Review of a nanobody design against an eL8/eL30/eS12/Gadd45 domain protein

The starting design was a 126-residue nanobody that sat with its CDR3 loop across a helix and neighbouring strand of the target, a eukaryotic ribosomal protein eL8/eL30/eS12/Gadd45 domain-containing protein. All structures and binding effects described here were predicted by computer, not measured in a laboratory.

Target sequence: MVSARKPKKVHESINNRLALVMKSGKYTLGYQTVLKSLRGGKAKLVIISNNCPPLRKSEIEYYAMLSKTGVHHYSGNNVDLGTACGKYFRVCCLSITDPGDSDIIRSMPSE

Starting design: QVQLVESGGGLVQAGGSLRLSCAASGRTFSVKTYGWYRQAPGKQRELVAAINSDDGTIYGDFVKGRFTISRGNAKNTVYLQMNSLSVEDTAVYYCAAGPQYTNLLLLRFEEAYHYWGQGTQVTVSS

Predicted structure:
Amino acid sequence: MVSARKPKKVHESINNRLALVMKSGKYTLGYQTVLKSLRGGKAKLVIISNNCPPLRKSEIEYYAMLSKTGVHHYSGNNVDLGTACGKYFRVCCLSITDPGDSDIIRSMPSE
Amino acid sequence: QVQLVESGGGLVQAGGSLRLSCAASGRTFSVKTYGWYRQAPGKQRELVAAINSDDGTIYGDFVKGRFTISRGNAKNTVYLQMNSLSVEDTAVYYCAAGPQYTNLLLLRFEEAYHYWGQGTQVTVSS
Repeated sequence: MVSARKPKKVHESINNRLALVMKSGKYTLGYQTVLKSLRGGKAKLVIISNNCPPLRKSEIEYYAMLSKTGVHHYSGNNVDLGTACGKYFRVCCLSITDPGDSDIIRSMPSE
Repeated sequence: QVQLVESGGGLVQAGGSLRLSCAASGRTFSVKTYGWYRQAPGKQRELVAAINSDDGTIYGDFVKGRFTISRGNAKNTVYLQMNSLSVEDTAVYYCAAGPQYTNLLLLRFEEAYHYWGQGTQVTVSS
């Protein structure tokens, strides 16, 4: 077993919880829809990749602060986050509007 | 779901020092940013210091290098070291906590903090 896969293990519990959101919950992917969900008061949690452009990240943080929405800074990049969402495209940020069966909002992994 | 308990307040003579502690308990996994606020009688609550999970810090202008916010070795604990205290520092000091913000300017807004302690009294006598 190569040790390169061990750094990815730190995201294992959030990735599983996120996958359950994708199967059973409601969400939006991408910068514009994340902002819309925050302004509309529908976002319950926002997740931001580690390579989200700094200006976009600051704006998301600002709107999340105003709406009292939790923000999780994902330790992986937008490729890793896209994969965690079960997508074939990069995801720089996402908003969970309904966690479904997932406990991701109640029980976020520590980093 | 998160409780913040401040300790270390009390009476101190001007020129003296105090160290305030704040311990977070409960569902603390999303608690990443801590702030210290204070409110003197008849005044608005104001930021004293804040720290995020990357150890970025900000201070209120009145601090002028006298106070230092830091994280404790124990998880979910922060301190405020207050030196060179004056009568004007007499106030109730509140611990506040919220999610991670990488933009430190946001730590100045009370809206950044989702949980607040009950406060600890600091009284500085001349």

Numbering runs sequentially along each chain rather than by an antibody scheme, and every mutation was in the binder. In CDR3, Tyr101, Leu106, Phe109, Glu111 and Ala112 gathered around Met65 of the target helix, while Thr102 and Asn103 hydrogen bonded to target Glu61. Binder Gln100 lay against His73 of the target strand, and binder His114 against Lys68 of a target loop. In CDR1, Arg27 and Phe29 lay beside the target's C-terminal tail.

The first candidate combined Gln100Pro and His114Tyr in CDR3, and it ranked better than the start. Proline kept glutamine's contact with target His73 and may have stiffened the loop. Where histidine had only rested on target Lys68, the longer tyrosine also reached Thr69 and hydrogen bonded to the target backbone at Ala64 and Thr69. Although binder Asn103 lost its bond to target Glu61, this candidate became the reference, the best design so far and the base for further mutations.

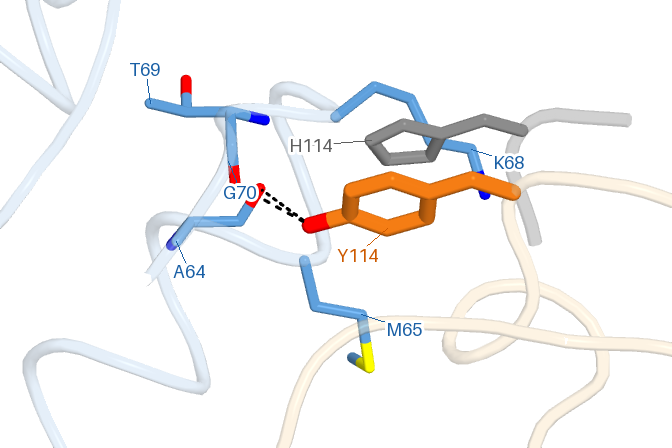
His114Tyr beside target Ala64, Lys68 and Thr69, with the old side chain gray, the new one orange and target residues blue. Here and below, any dashes link polar atoms that lie close in one sampled model; a bond that most other predictions lack is treated as absent in the text.

Pro100Tyr with Tyr101Val sharply reduced predicted binding. The original pair had covered target His73, Glu61 and Met65, but the candidate could not be placed reliably. Moving the aromatic ring one position earlier may have crowded the strand and uncovered the helix.

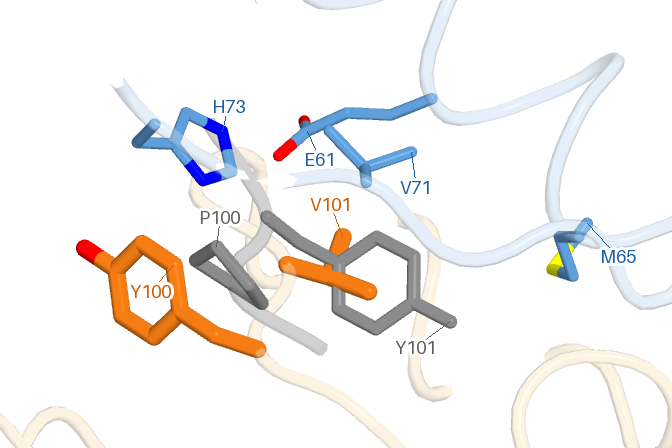
Pro100Tyr and Tyr101Val with target Glu61, Met65, Val71 and His73.

Pro100Phe with Asn103Tyr ranked far worse. Phenylalanine only grazed target His73, although the new tyrosine settled against target Ser58 more fully than asparagine had. Binder Tyr101 came off target Glu61 and binder Tyr114 lost its bond to target Ala64, suggesting that the added bulk disturbed the loop.

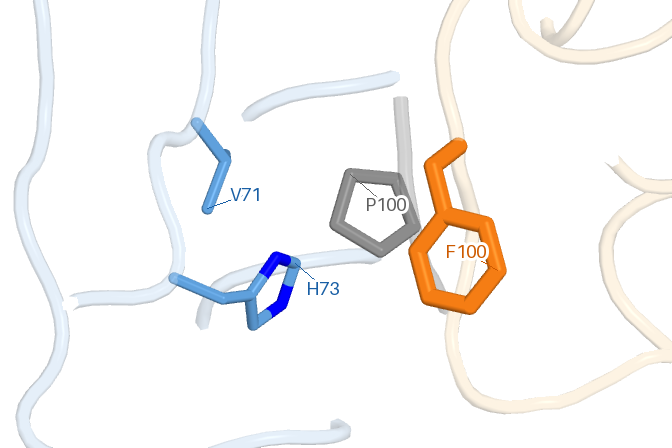
Pro100Phe beside target Val71 and His73.

With Phe29Ser in CDR1 and Asn52Asp in CDR2, computed binding went down. Phenylalanine had rested on target Ser107 and Met108, whereas serine merely brushed target Pro109. Position 52 made no lasting contact in either form. The binder shifted, gaining some helix contacts but losing its Pro100 contact with target His73 and its Tyr101 contact with target Glu61.

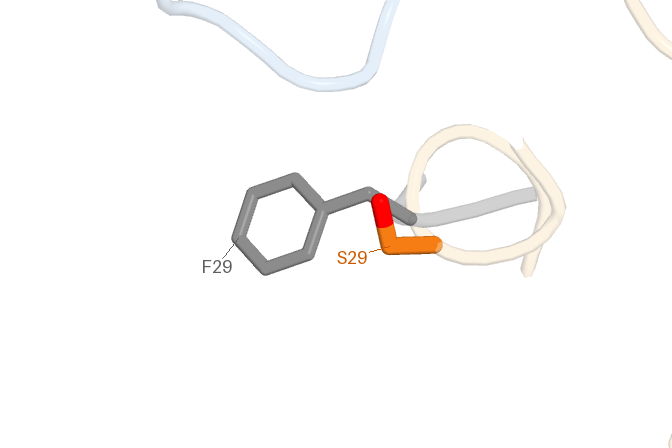
Phe29Ser, with the old binder laid onto the new pose and no target residue near enough to draw.

Lys32Asn with Pro100Gln made the design less likely to bind, by the model. CDR1 position 32 had no steady contact before or after, and glutamine met target His73 as proline had. The contacts do not explain the drop, though lost loop rigidity might.

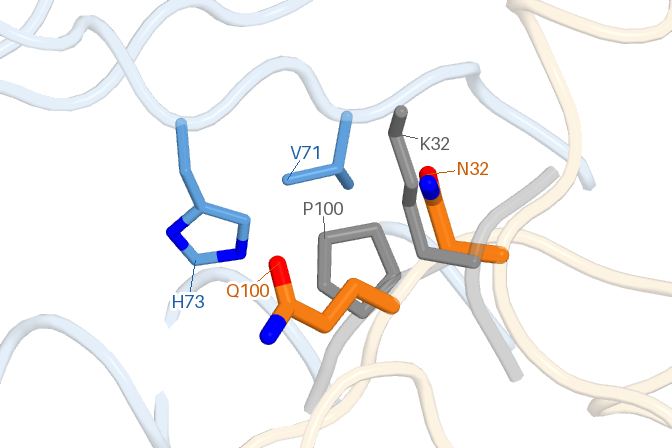
Pro100Gln and Lys32Asn with target Val71 and His73.

Asn103Asp and Glu111Asp left predicted binding essentially unchanged. Asp103 turned light contacts with target Ser58 and Glu61 into hydrogen bonds, a gain perhaps offset by placing an acid near that glutamate. Asp111 kept the contact with target Met65 and the backbone bond to target Lys68. Neither mutation was carried forward.

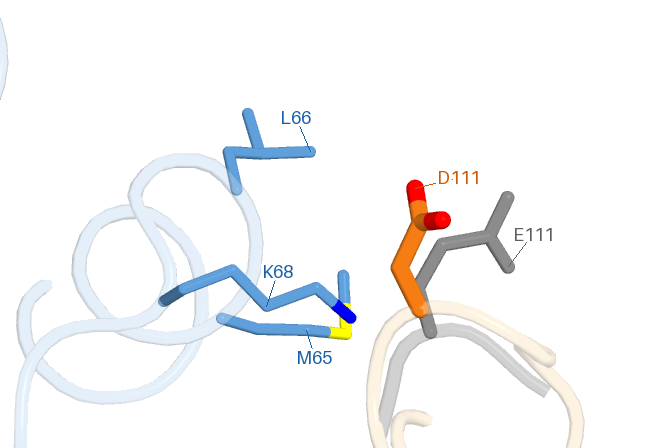
Glu111Asp beside target Met65, Leu66 and Lys68.

Pro100Gly with Tyr115Ala was predicted to be damaging. Glycine gave up target His73 and only skimmed Glu61, while position 115 had no stable target contact either way. The pose moved and CDR1 lost contacts with the tail, possibly because glycine loosened CDR3 or the tyrosine had supported it.

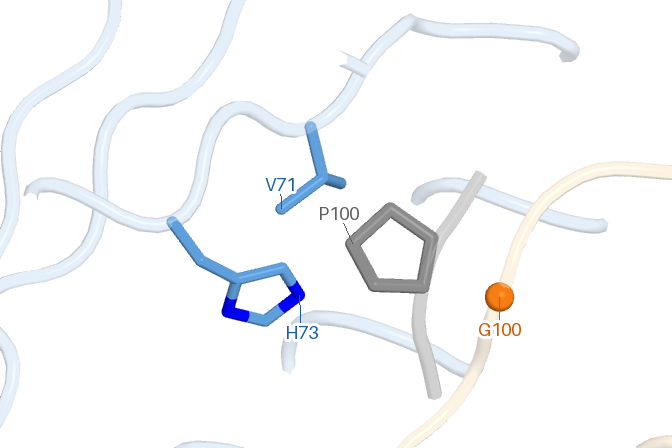
Pro100Gly beside target Val71 and His73.

Asp55Gly with Tyr101Phe greatly improved predicted binding. CDR2 position 55 had no steady contact in either form, and phenylalanine lay on target Glu61 and Met65 as tyrosine had. Nearby, binder Pro99 gained contact with target Val71, while binder Pro100 formed a backbone bond to target His73 and binder Thr102 packed against that histidine. A ring without a hydroxyl to bury may have seated the loop better, though Asp55Gly could also have contributed. Both mutations entered the reference.

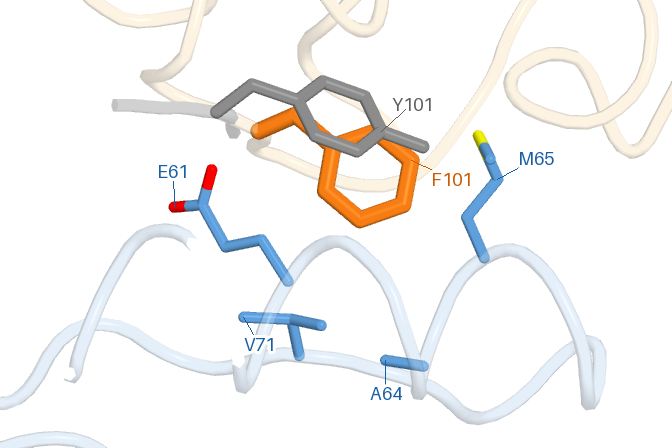
Tyr101Phe among target Glu61, Ala64, Met65 and Val71.

Arg27Lys with Phe101Met sent computed binding far down. Lysine kept the hydrogen bond to the backbone of target Arg106 but lost arginine's packing there. Methionine still met target Glu61 and Met65, yet the newly gained contacts with target His73 disappeared. A flexible chain may brace the loop less well than a flat ring.

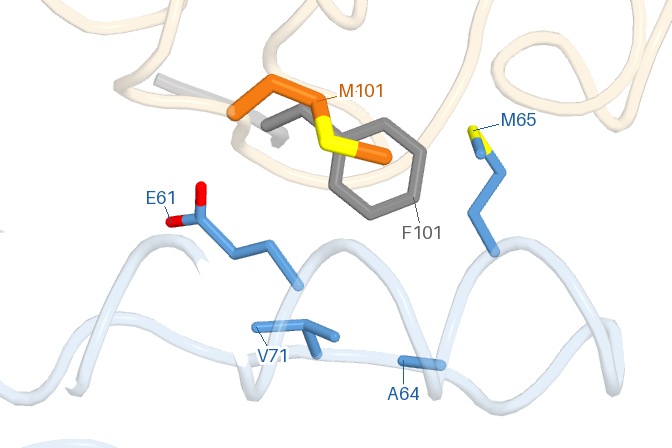
Phe101Met among target Glu61, Ala64, Met65 and Val71.

The candidate carrying Phe101Arg and Tyr113Val ranked far worse and had no dependable pose. Binder Tyr113 had hardly touched target Lys68, so suspicion falls more on position 101. Arginine could in principle pair with target Glu61, but its charge probably suited the nonpolar surface of target Met65 poorly.

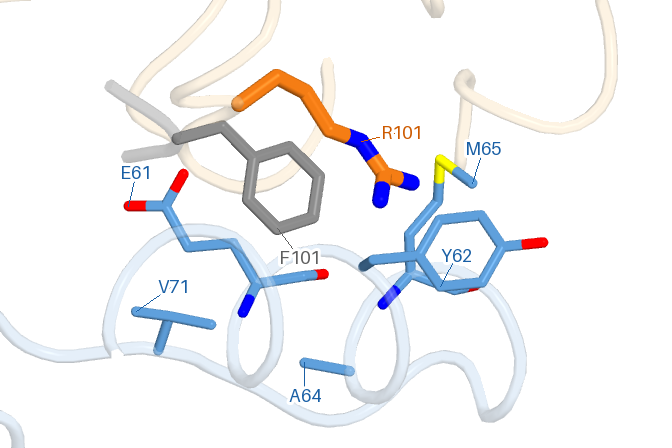
Phe101Arg laid onto the reference pose, near target Glu61, Tyr62 and Met65.

Leu106Arg with Ala112Ile was predicted to be severely damaging. Leucine had nestled among target Glu61, Tyr62 and Met65, and alanine had sat against the same methionine. No reliable complex emerged, so buried charge and crowding are only plausible explanations.

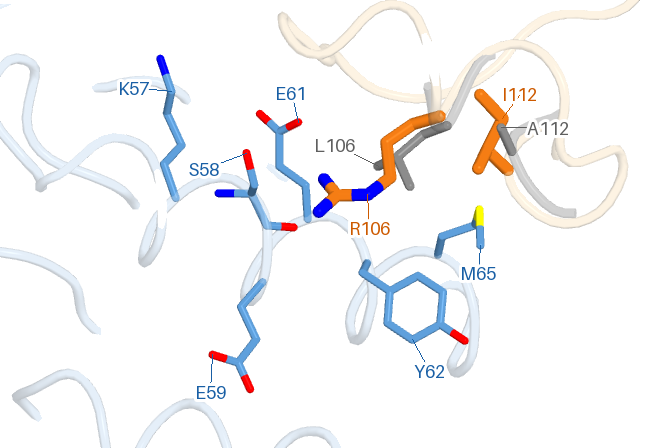
Leu106Arg and Ala112Ile laid onto the reference pose, near target Ser58, Glu61, Tyr62 and Met65.

Phe29Ser was then paired with Lys32Gly, and computed binding went up. Serine traded the ring's broad contact along the tail for packing on target Met108 and a hydrogen bond to its backbone. Position 32 still had no steady contact. Because Phe29Ser had also appeared in a candidate that ranked worse, its effect may depend on context, such as flexibility from the nearby glycine. This pair was carried into the reference.

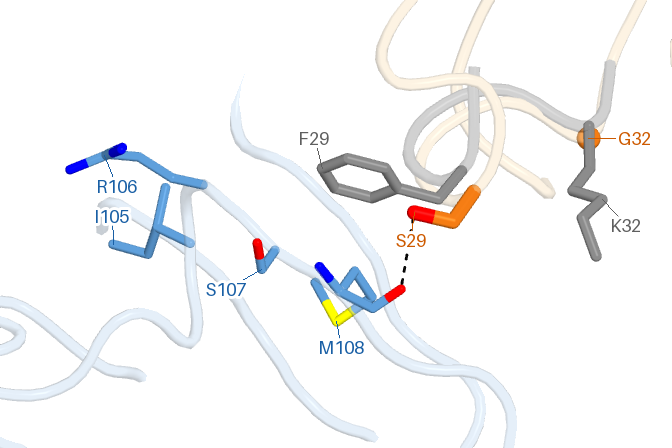
Phe29Ser and Lys32Gly with target Ile105, Arg106, Ser107 and Met108.

Phe101Asn and Leu106Ile made the design far less likely to bind, by the model. Both original residues had covered target Glu61 and Met65, and no trustworthy pose remained. Small, polar asparagine probably could not replace the ring, and isoleucine's earlier branch may have fitted the helix differently.

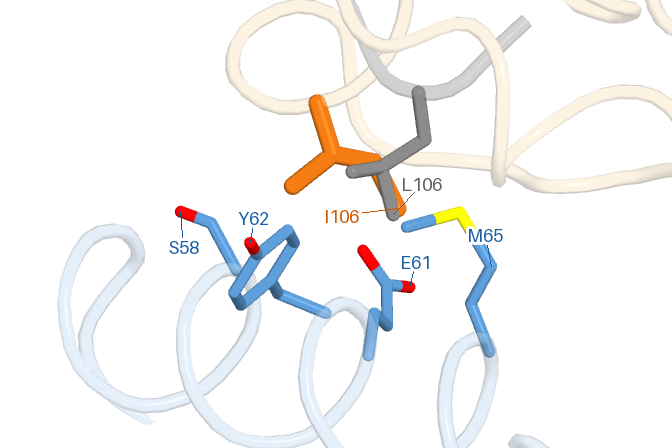
Leu106Ile beside target Ser58, Glu61, Tyr62 and Met65.

Predicted binding was greatly reduced by Pro99His together with Tyr114Phe. Histidine replaced proline's packing on target Val71 with glancing contacts. Phenylalanine stayed on target Lys68 but, lacking the hydroxyl, made no bonds to the target backbone at Ala64 and Thr69. Binder Ser29 and Glu111 also lost hydrogen bonds, suggesting a wider loosening.

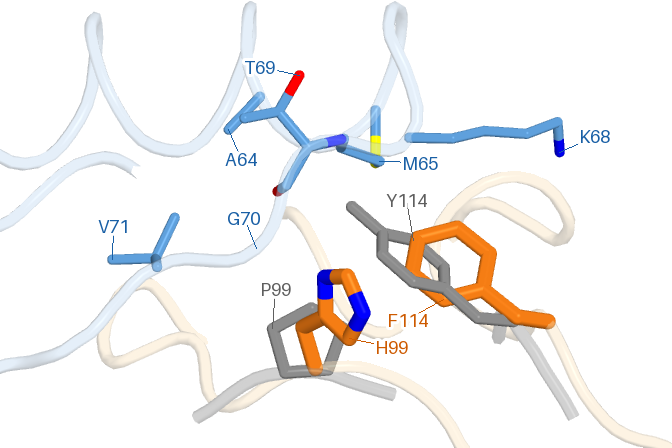
Tyr114Phe and Pro99His with target Ala64, Lys68, Thr69 and Val71.

Pro100His with Glu111Phe ranked worse. Histidine held on to target His73 but lost target Val71, and binder Thr102 also left the strand. Phe111 kept glutamate's contacts and added target Leu66, which apparently did not make up for the poorer fit along the strand.

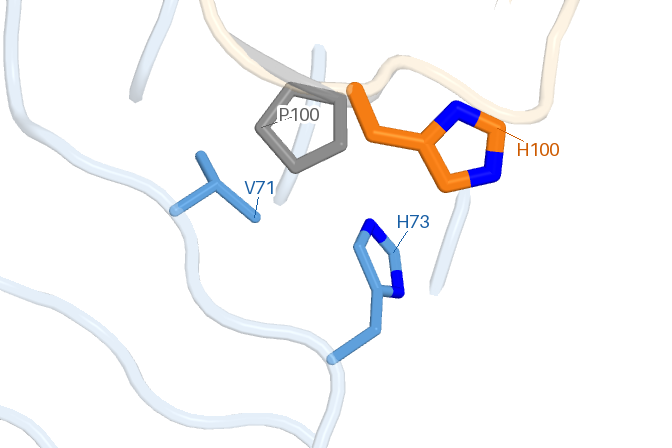
Pro100His beside target Val71 and His73.

With Pro100Phe and Phe101Val, computed binding fell steeply. Position 100 retained only its packing on target His73, while valine scarcely reached target Glu61 and missed Met65, probably being too short to span the ring's site. Contacts from binder Arg27, Ser29 and Pro99 were lost as well.

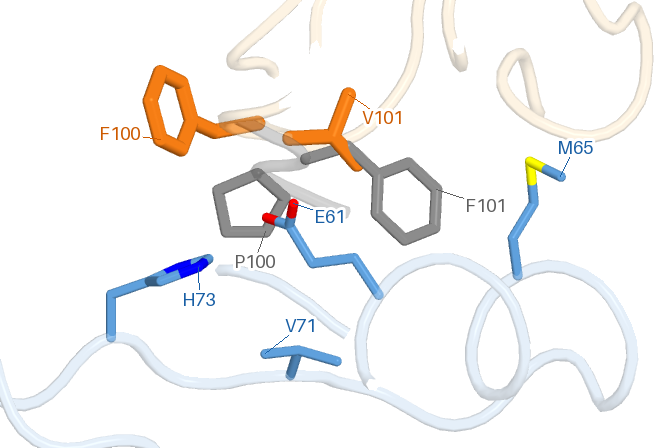
Pro100Phe and Phe101Val with target Glu61, Met65, Val71 and His73.

Leu106Trp with Glu111Gln was predicted to be tolerated, ranking about level with the reference, and was not adopted. Tryptophan kept target Glu61 and Tyr62 and gave up Met65, but it gained packing on target Ser58 and a bond to its backbone, perhaps an even exchange. Glutamine reproduced glutamate's contacts, suggesting that position 111 did not need a charge.

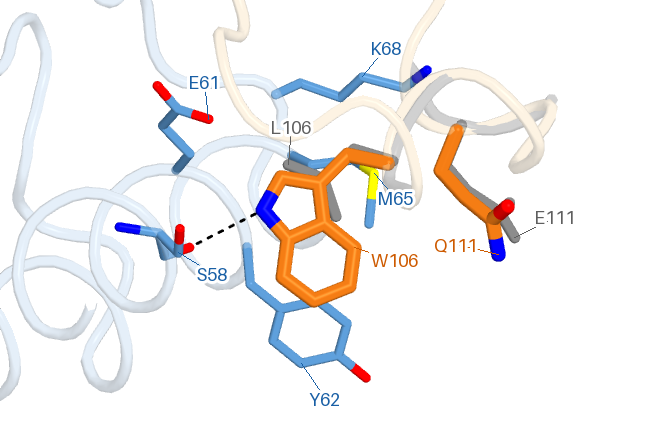
Leu106Trp and Glu111Gln with target Ser58, Glu61, Tyr62, Met65 and Lys68.

Phe101Tyr with Tyr113Phe ranked far worse. The contacts do not show why, since position 101 still lay on target Glu61 and Met65 and position 113 still grazed target Lys68. Together with the earlier gain involving Tyr101Phe, the result points to an unwelcome hydroxyl at 101, although neither candidate tested that change alone.

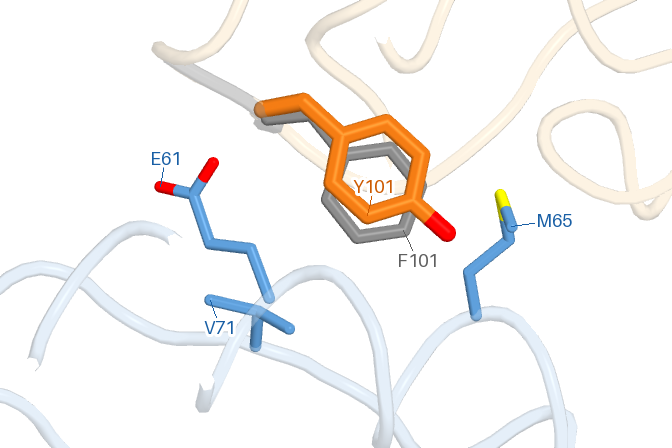
Phe101Tyr beside target Glu61, Met65 and Val71.

Thr102Asn with Leu106Asn strongly reduced predicted binding, leaving no credible pose. Threonine had bonded to target Glu61 through both backbone and side chain while touching target His73. Asparagine may have missed that geometry at 102 and been too polar to replace leucine against the helix.

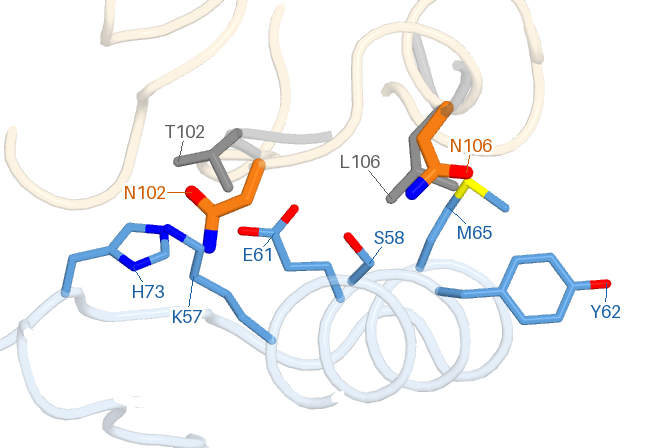
Thr102Asn and Leu106Asn laid onto the reference pose, near target Glu61, Tyr62, Met65 and His73.

The best design overall carried Phe29Ser, Lys32Gly, Asp55Gly, Gln100Pro, Tyr101Phe and His114Tyr. It ranked far better than the start, and its interface was predicted with confidence.

Final design: QVQLVESGGGLVQAGGSLRLSCAASGRTSSVGTYGWYRQAPGKQRELVAAINSDGGTIYGDFVKGRFTISRGNAKNTVYLQMNSLSVEDTAVYYCAAGPPFTNLLLLRFEEAYYYWGQGTQVTVSS

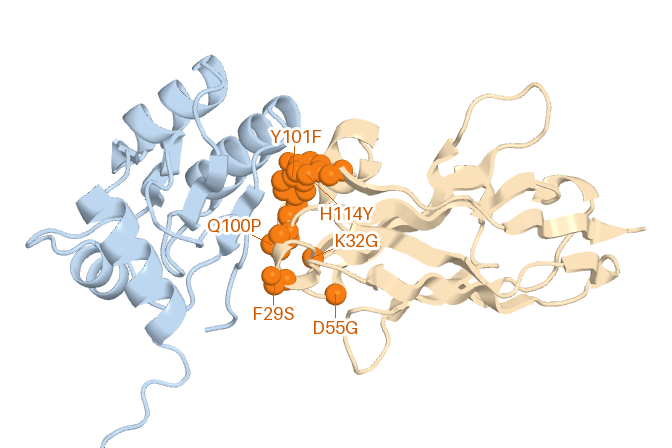
The final complex, with the target pale blue, the binder pale orange and side chains that differ from the start as orange spheres.

Since mutations came in pairs, the preferences at single positions are inferences. The predictions favor a CDR3 that surrounds target Met65 with nonpolar surface from Phe101, Leu106, Phe109 and Ala112. Position 101 appeared to want a plain aromatic ring, and 106 a sizeable hydrophobic side chain, either leucine or tryptophan. Around this core they favor Pro99 and Pro100 against the target strand, Thr102 bonded to target Glu61, and Tyr114 offering its hydroxyl to the target backbone. Binder Arg27 and Ser29 held the tail, the serine in the company of Gly32, while positions 103 and 111 accepted similar polar residues. The predictions argue against replacing either proline, putting a polar, charged, short or flexible side chain at 101, placing arginine or asparagine at binder position 106, or removing the hydroxyl at 114.